The target was the bacterial flagellar biosynthesis repressor FlbT: MPLKVRLKPSEKIVINGAVVTAGDSGATLVLHNKAALLRAKDIMQESDANTPAKRIYFMIMLMYLDPESKQDYMDRYMEFMMDMMSAVQLPPIKKSLSLIHLDVANGDLYRALKTCRAVMKLESELLEYEQTDVETKETAS

The starting binder was an antibody Fv: VH: QVQLVQSGAEVKKPGSSVKVSCKASGGPSIYSLFIWVRQAPGQGLEWMGRILEVKGSTNYAQKFQGRVTITADKSTTTAYMELSSLRSEDTAVYYCARLVLLPRGRISEDWGQGTLVTVSS VL: DIQMTQSPSTLSASVGDRVTITCRASQSVSNYLAWYQQKPGKAPKLLIYKASNLQSGVPSRFSGSGSGTEFTLTISSLQPDDFATYYCQQNYKGTRTFGQGTKLEIK

Here is the predicted structure of the unmutated complex.
């Protein structure tokens, strides 16, 4: 089944590792085959991967966008996932982490990313109580 | 129930430093923080600072900026508070608490037993 | 730092009384305010979080209200176990400040 992807004017998307920018009028793309695709808003910079859920997301994103280096990303993903699973006590997050891991194991990286964004949203809501306008230096990775 | 255990009472001279430990005996939780609160004899509660474990970030009360350092060791689930340049006014019971952040703004709080620090010449 | 001012400093009351303690913040803390109870020689105990939510295990005679800069703690029917010192605490955006405390004494 073809997938239709509507892009706003000048919106960027990554398709199979290629960065595509819509023209001034936008575009509708029709994908007839499977492709690795992420909108610019769903791409995470390494510097923003500063929480357990974001570190997991970042590794899955790299596996999805750069499959040639997948094994290196998979090893780091496993470390972050094991660490987070051992440290999280909240049942909804533990359940979501299990679903993410099942999707990663089955190669459904796009669905894993989608579930991980929901975990990141809940993580952000938990931490909102303690957010400051100016934070002290975070622990370096 | 989970209980926080603090290090023992200390007697210190003015100008020295003290480091109080606070060990949680419960399981790990990355969505948690440690806070430090002190209470001088006959006085009210005074917040000193906190460390947010997920980011390792700290925030201190203005009064203690430059004198207090709060750290945490994830492997032992232990927080530390170090107060330098001690004065007699720093004589107090020092409490730690561990706050676990829960959905809808709920918090689970556990407190340590307190540590008496006495500063005298 | 946000300053918190409680009133009264001392309150004398009898068992069965309704008592109210107020707390003012020097700037808005939205609803990020907690109430604590402390008995001599013991660590503080959380009663109310987010201005009006009762902590698990706290009797329903305790209630909190307010937002922004003005908050109240109410005990609807005072019991012998309620004689203690009470503190408000703002917890807005990663900082915390306690009020100076209200000592609730038996009349």
């Amino acid at each position: 089944m073809p997938l239709k992807v509507r892009l706003k004017p000048s919106e960027k998307i990554v398709i199979n590792g290629a960065v595509v920018t819509a023209g001034d009028s936008g575009a509708t793309l029709v994908l007839h085959n499977k492709a690795a695709l992420l909108r610019a808003k769903d791409i995470m910079q390494e510097s923003d991967a500063n929480t357990p859920a974001k570190r997991i997301y970042f590794m899955i994103m790299l596996m999805y966008l750069d499959p040639e280096s997948k094994q290196d990303y998979m090893d780091r993903y496993m470390e972050f996932m094991m660490d987070m699973m051992s440290a999280v006590q909240l049942p909804p997050i533990k359940k979501s982490l299990s679903l993410i891991h099942l999707d990663v194991a089955n190669g459904d990286l796009y669905r894993a990313l989608k579930t991980c964004r929901a975990v990141m949203k809940l993580e952000s809501e938990l931490l909102e109580y303690e957010q400051t306008d100016v934070e002290t230096k975070e622990t370096a990775s | 129930q989970v209980q926080l255990v603090q290090s023992g009472a200390e007697v210190k001279k003015p100008g020295s430093s003290v480091k109080v430990s606070c060990k949680a005996s419960g399981g790990p939780s990355i969505y948690s923080l440690f806070i430090w609160v002190r209470q001088a004899p006959g006085q009210g509660l005074e917040w000193m600072g906190r460390i947010l474990e997920v980011k390792g970030s700290t925030n201190y009360a203005q009064k203690f900026q430059g004198r207090v350092t709060i750290t945490a060791d994830k492997s032992t689930t232990t927080a530390y508070m170090e107060l330098s340049s001690l004065r007699s006014e720093d004589t107090a019971v020092y409490y730690c608490a561990r706050l676990v952040l829960l959905p809808r703004g709920r918090i689970s709080e556990d407190w340590g037993q307190g540590t008496l620090v006495t500063v005298s010449s | 730092d946000i300053q918190m001012t409680q009133s009264p400093s001392t309150l004398s009351a009898s068992v069965g009384d309704r008592v109210t303690i107020t707390c003012r913040a020097s700037q808005s803390v939205s609803n990020y305010l907690a109430w604590y109870q402390q008995k001599p020689g013991k660590a503080p105990k959380l009663l109310i979080y987010k201005a009006s939510n009762l902590q698990s295990g706290v009797p329903s005679r305790f209630s909190g209200s307010g937002s922004g800069t003005e908050f109240t703690l109410t005990i609807s029917s005072l019991q012998p176990d309620d004689f203690a010192t009470y503190y408000c605490q703002q917890n807005y955006k990663g900082t915390r400040t306690f009020g100076q405390g209200t000592k609730l004494e038996i009349k």

The site was mostly helical. On the target, P52, M84, A87, I93, L126 and L127 offered a hydrophobic surface, and an acidic stretch ran from E123 past Y129 and E130 into a loop carrying D133. Residues are numbered sequentially along each chain, without an antibody numbering scheme. Nothing was measured in a lab: every structure and every effect described here was computed.

The first step was heavy-chain I107L in CDR-H3, where the isoleucine lay against target Y129. In the mutant, predicted binding was preserved, and the starting sequence remained the working design. The leucine made no lasting contact, while heavy-chain Y31 picked up target M84. The isoleucine's particular fit against Y129 seemed dispensable.

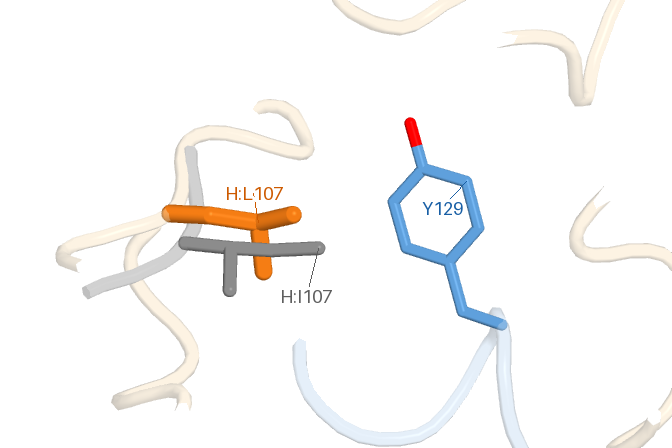
Heavy-chain I107L beside target Y129, with the old side chain in gray, the new one in orange and target residues in blue. Here and below, any dashes link polar atoms that lie close in one sampled model; the text follows the consensus of the predictions, so the two can differ.

Heavy-chain L33P changed a CDR-H1 leucine that rested on target E130. After this mutation, the predicted affinity was about the same, and leucine was kept. Proline still reached E130, and heavy-chain P28 adjusted its hold on target Q89, so the loop apparently accommodated the more constrained backbone.

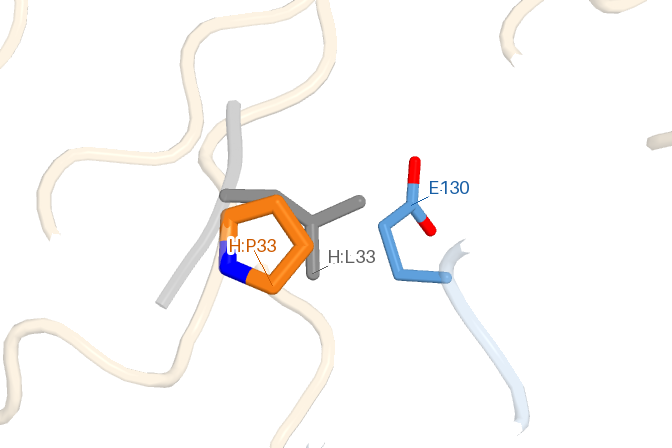
Heavy-chain L33P with target E130.

Next came heavy-chain Y31V. This CDR-H1 tyrosine nestled against target I93, E123 and L126 and hydrogen-bonded to E123. With valine introduced, the computed affinity fell sharply, and the binder could no longer be placed with confidence. Valine has neither the ring's reach nor its hydroxyl, so it probably gave up the packing and the hydrogen bond together.

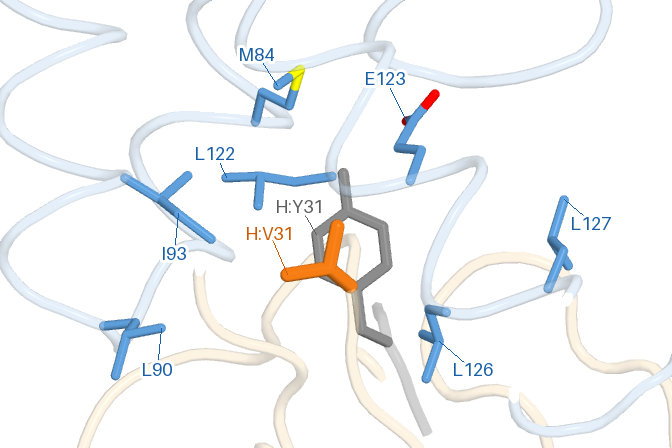
Heavy-chain Y31V among target residues including M84, I93, E123 and L126.

Heavy-chain L33K returned to the leucine lying on target E130. This variant showed a large loss in predicted affinity, and no reliable complex emerged. Lysine beside glutamate might look attractive, but E130 already paired with heavy-chain R50 and light-chain R96. Another positive charge may have been repelled by those arginines or been costly to bury.

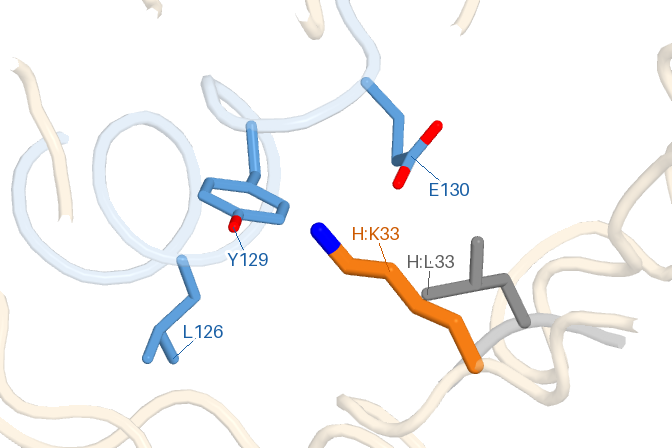
Heavy-chain L33K with target L126, Y129 and E130.

Light-chain G94R replaced a CDR-L3 glycine that only grazed target E130, Q131 and T132. The mutation was predicted to make the Fv bind worse. Arginine merely brushed E130, forming no salt bridge, and the binder shifted, bringing heavy-chain L33 onto target Y129 and heavy-chain P103 onto target L122. Either the added bulk or the loss of glycine's flexibility could have disturbed the fit.

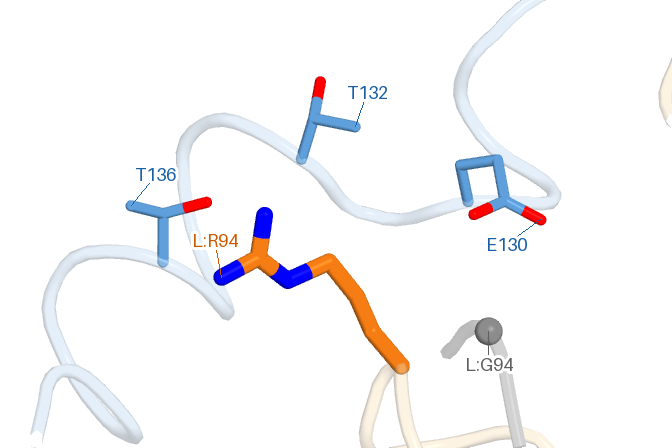
Light-chain G94R with target E130, T132 and T136.

Heavy-chain I107D put an aspartate in place of the isoleucine touching target Y129. Set against the working design, still the starting sequence, its predicted affinity came out behind. Aspartate found no stable partner, and light-chain N91 stopped packing against Y129. Since leucine had also lost the direct contact without penalty, the likelier trouble was a negative charge near an aromatic ring on an already acidic helix.

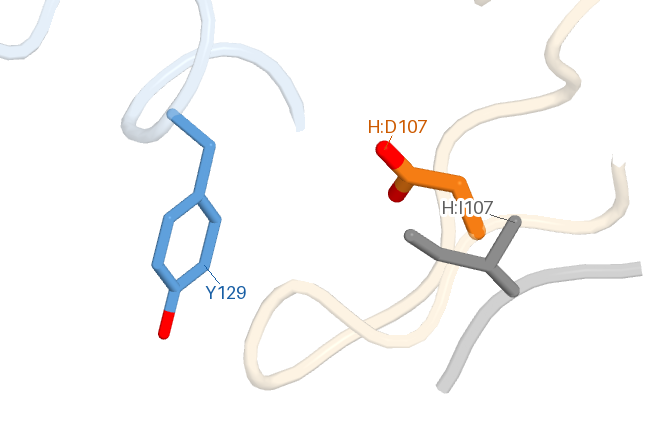
Heavy-chain I107D beside target Y129.

In CDR-H2, heavy-chain V54A trimmed a valine that sat against target P52 and L127. Modelled binding was enhanced, and this mutant became the working design. Alanine kept both contacts. A methyl group was evidently enough to reach them, and removing the branch may have let the loop settle more comfortably.

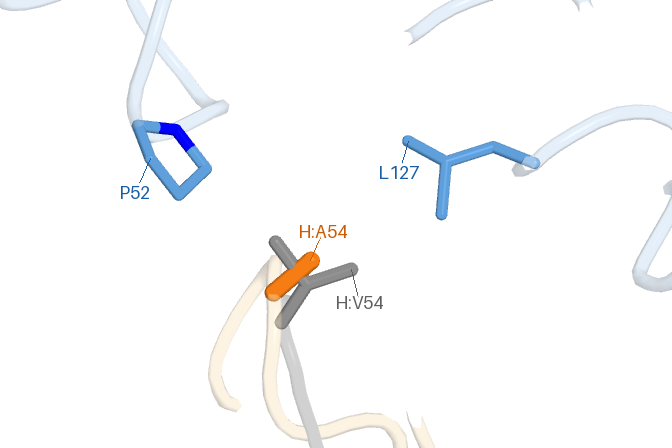
Heavy-chain V54A with target P52 and L127.

Light-chain K93S removed a CDR-L3 lysine that lay along target D133 and formed a salt bridge with it. After the mutation, the expected affinity was far lower, with no trustworthy placement of the binder. Serine is short and neutral, which suggests that the lysine's reach or charge mattered beside this acidic loop.

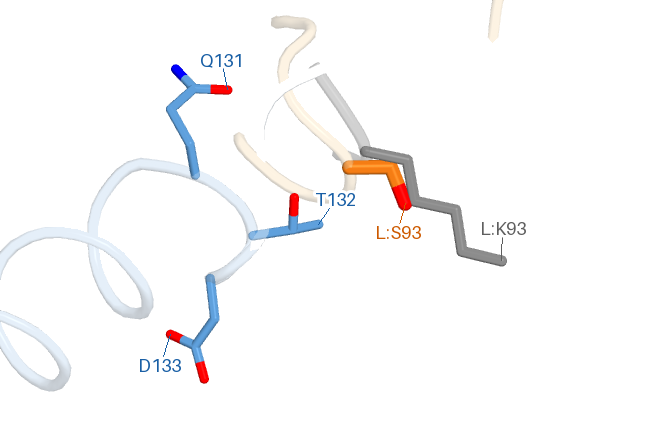
Light-chain K93S with target Q131, T132 and D133.

Heavy-chain A54G took away the methyl group touching target P52 and L127. With glycine in place, the predicted affinity fell steeply, so alanine stayed. Both contacts vanished, as did those of heavy-chain P28 with target A87 and heavy-chain K55 with target T51, although light-chain Y32 gained target Y129. The position seemed to suit a small hydrophobic group: valine was perhaps too bulky, while glycine left a gap and may have loosened the loop.

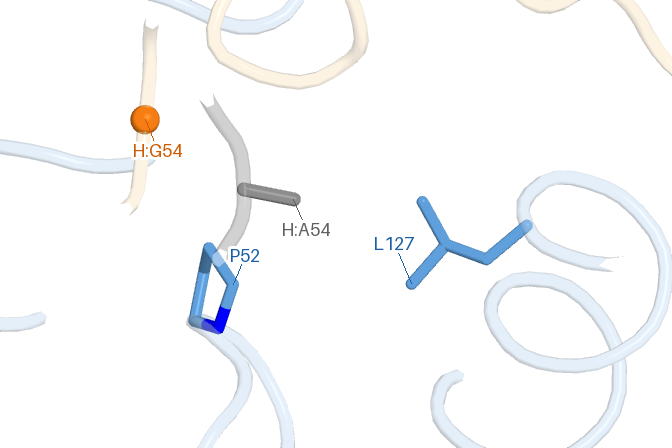
Heavy-chain A54G with target P52 and L127.

Light-chain R96Y exchanged the CDR-L3 arginine that formed a salt bridge with target E130. The variant registered a large loss in computed affinity, and its binding geometry was uncertain. Tyrosine can donate a hydrogen bond but cannot balance a carboxylate's charge, so the missing ion pair was the probable cause.

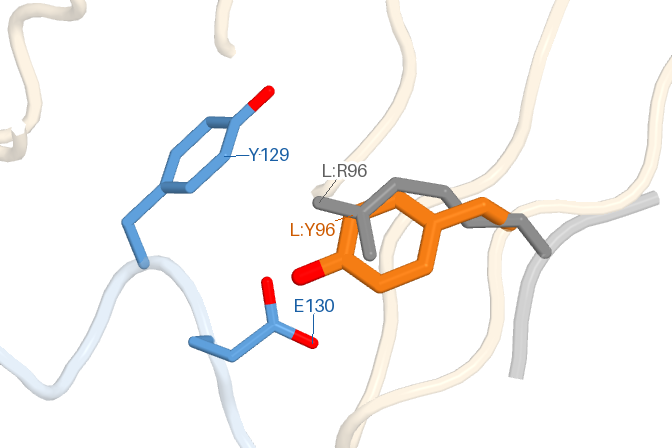
Light-chain R96Y, laid onto the earlier design's pose, with target Y129 and E130.

Heavy-chain L52Y altered another neighbor of target E130, a CDR-H2 leucine pressed against it. The prediction had this Fv binding much worse, with no convincing docked arrangement. There were thus no new contacts to interpret, but a long, rigid ring may simply not have fitted where leucine did.

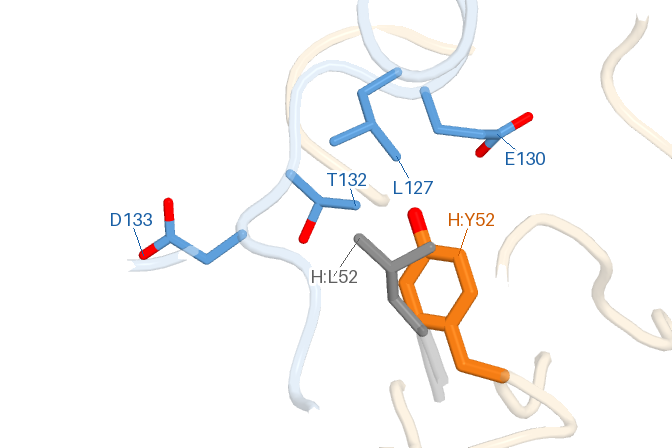
Heavy-chain L52Y with target L127, E130, T132 and D133.

Heavy-chain S29N lengthened a CDR-H1 serine that just skimmed target A87 and Q89. Against the working design, its predicted affinity came out ahead, and heavy-chain S29N/V54A was carried forward. Asparagine settled against Q89, and its extra reach plausibly helped. Farther away, light-chain Y32 gained a hydrogen bond to target E128 and heavy-chain L101 let go of target Y129, so the benefit may not have been purely local.

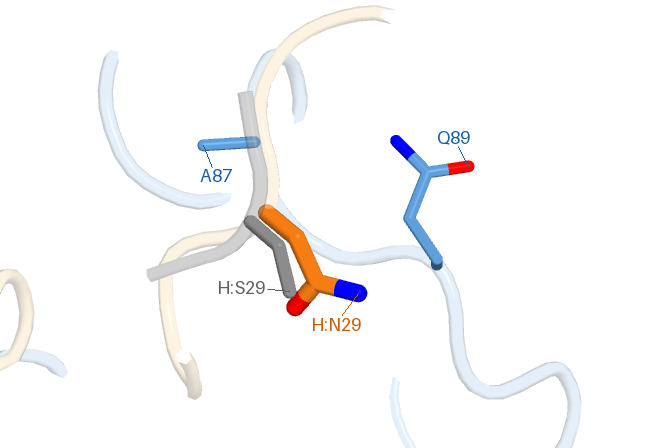
Heavy-chain S29N with target A87 and Q89.

Heavy-chain L33A shortened the leucine on target E130. The mutant's modelled binding was essentially preserved, and it was not adopted. Alanine lost the contact, but the binder shifted: heavy-chain L99 met target Y129, heavy-chain L101 met E130, and light-chain K93 met target T132. These contacts may have compensated. With proline and alanine both tolerated, the earlier penalty looked like a cost of adding lysine more than of losing leucine.

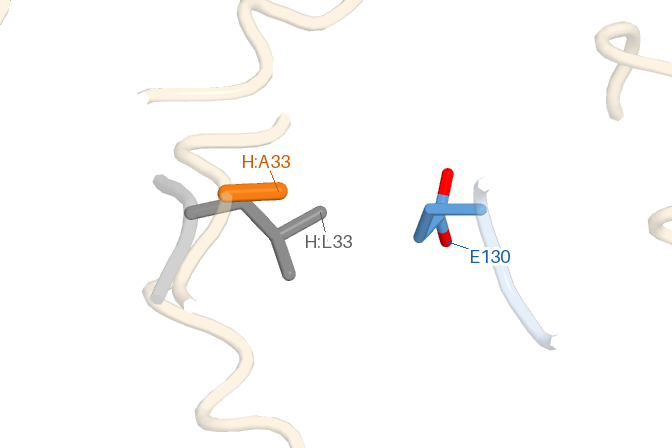
Heavy-chain L33A with target E130.

Heavy-chain E53L changed a CDR-H2 glutamate that had no persistent contact with the target. Afterward the predicted affinity was higher, and the mutation joined the working design. Leucine had no steady contact either. Elsewhere, heavy-chain K55 gained a hydrogen bond to target T132, heavy-chain L101 regained target Y129 and light-chain Y32 reached target Q131, while heavy-chain N29 slipped off target Q89. The effect appeared indirect, perhaps from removing a negative charge near an acidic surface or from repositioning the loop.

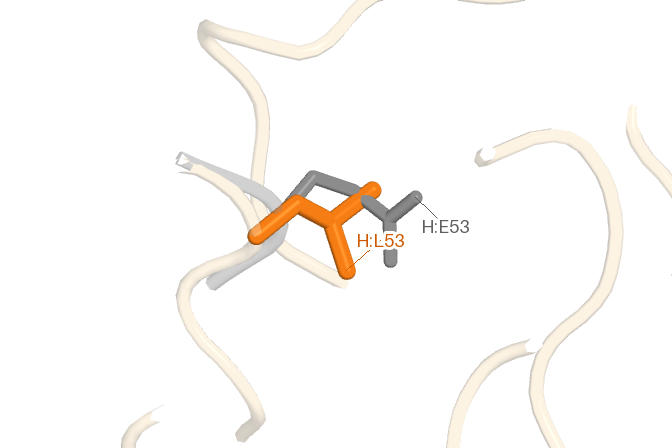
Heavy-chain E53L, with no target residue close enough to be drawn.

Heavy-chain R50N replaced the CDR-H2 arginine that was salt-bridged to target E130. With asparagine introduced, the computed affinity held steady, and the working design was unchanged. The salt bridge disappeared, along with the contact between heavy-chain A54 and target L127. The contacts did not explain why this cost so little, though light-chain R96 may have been a sufficient partner for E130.

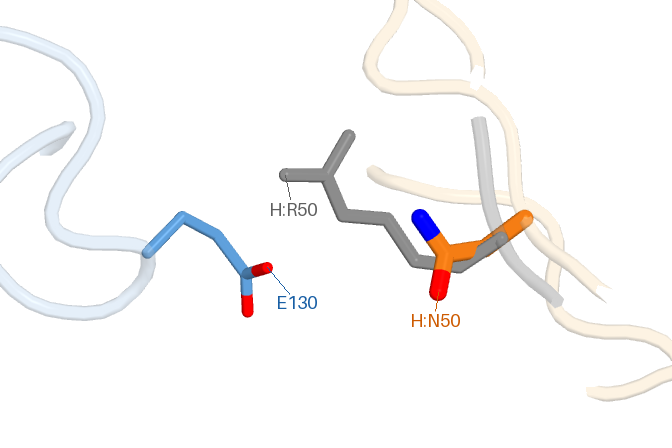
Heavy-chain R50N with target E130.

Heavy-chain G105F added a ring at a CDR-H3 glycine that scarcely reached target Y129. Its predicted affinity came out even with that of the working design, so glycine stayed. Phenylalanine leaned on target E128, and heavy-chain N29 recovered target Q89. There was apparently room for the ring, but a charged glutamate probably offered it little reward.

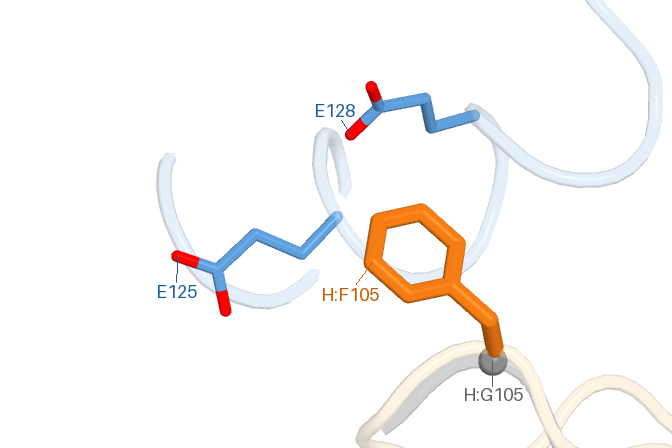
Heavy-chain G105F with target E125 and E128.

The best design overall was heavy-chain S29N/E53L/V54A, with a confidently modelled interface and predicted binding far better than at the start: VH: QVQLVQSGAEVKKPGSSVKVSCKASGGPNIYSLFIWVRQAPGQGLEWMGRILLAKGSTNYAQKFQGRVTITADKSTTTAYMELSSLRSEDTAVYYCARLVLLPRGRISEDWGQGTLVTVSS VL: DIQMTQSPSTLSASVGDRVTITCRASQSVSNYLAWYQQKPGKAPKLLIYKASNLQSGVPSRFSGSGSGTEFTLTISSLQPDDFATYYCQQNYKGTRTFGQGTKLEIK

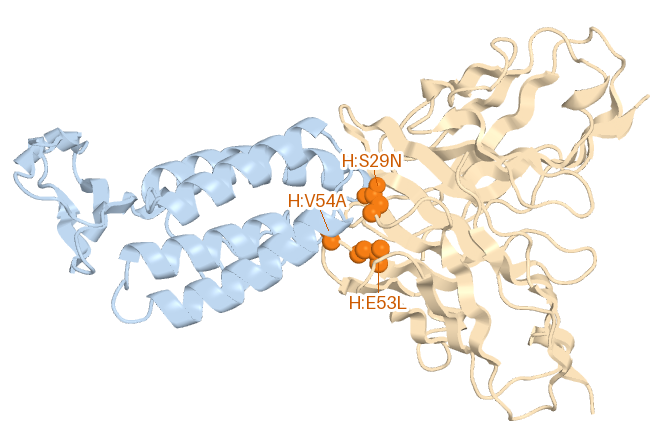
The whole final complex, with the target in pale blue, the binder in pale orange and the side chains that differ from the start as orange spheres.

Against FlbT, the predictions favored close hydrophobic packing combined with well-placed positive charge. On the heavy chain, that meant tyrosine at 31 to cover target M84, I93 and L126 and hydrogen-bond to E123, leucine at 52 against target L127 and E130, and alanine at 54 against target P52 and L127. Asparagine at heavy-chain 29 and leucine in place of glutamate at heavy-chain 53 were also preferred, though neither held a steady contact in the final complex. On the light chain, the predictions favored arginine at 96 for target E130 and lysine at 93, even though its salt bridge to target D133 did not persist in the final model.

The changes to avoid, by the same predictions, were valine at heavy-chain 31, tyrosine at 52, glycine at 54, lysine at 33 and aspartate at 107, along with loss of either of those light-chain basic residues. Arginine at light-chain 94 was also disfavored, so an acidic site did not reward positive charge everywhere. Heavy-chain 33, 50, 105 and 107 accepted the uncharged replacements tried, but gained no predicted affinity from them.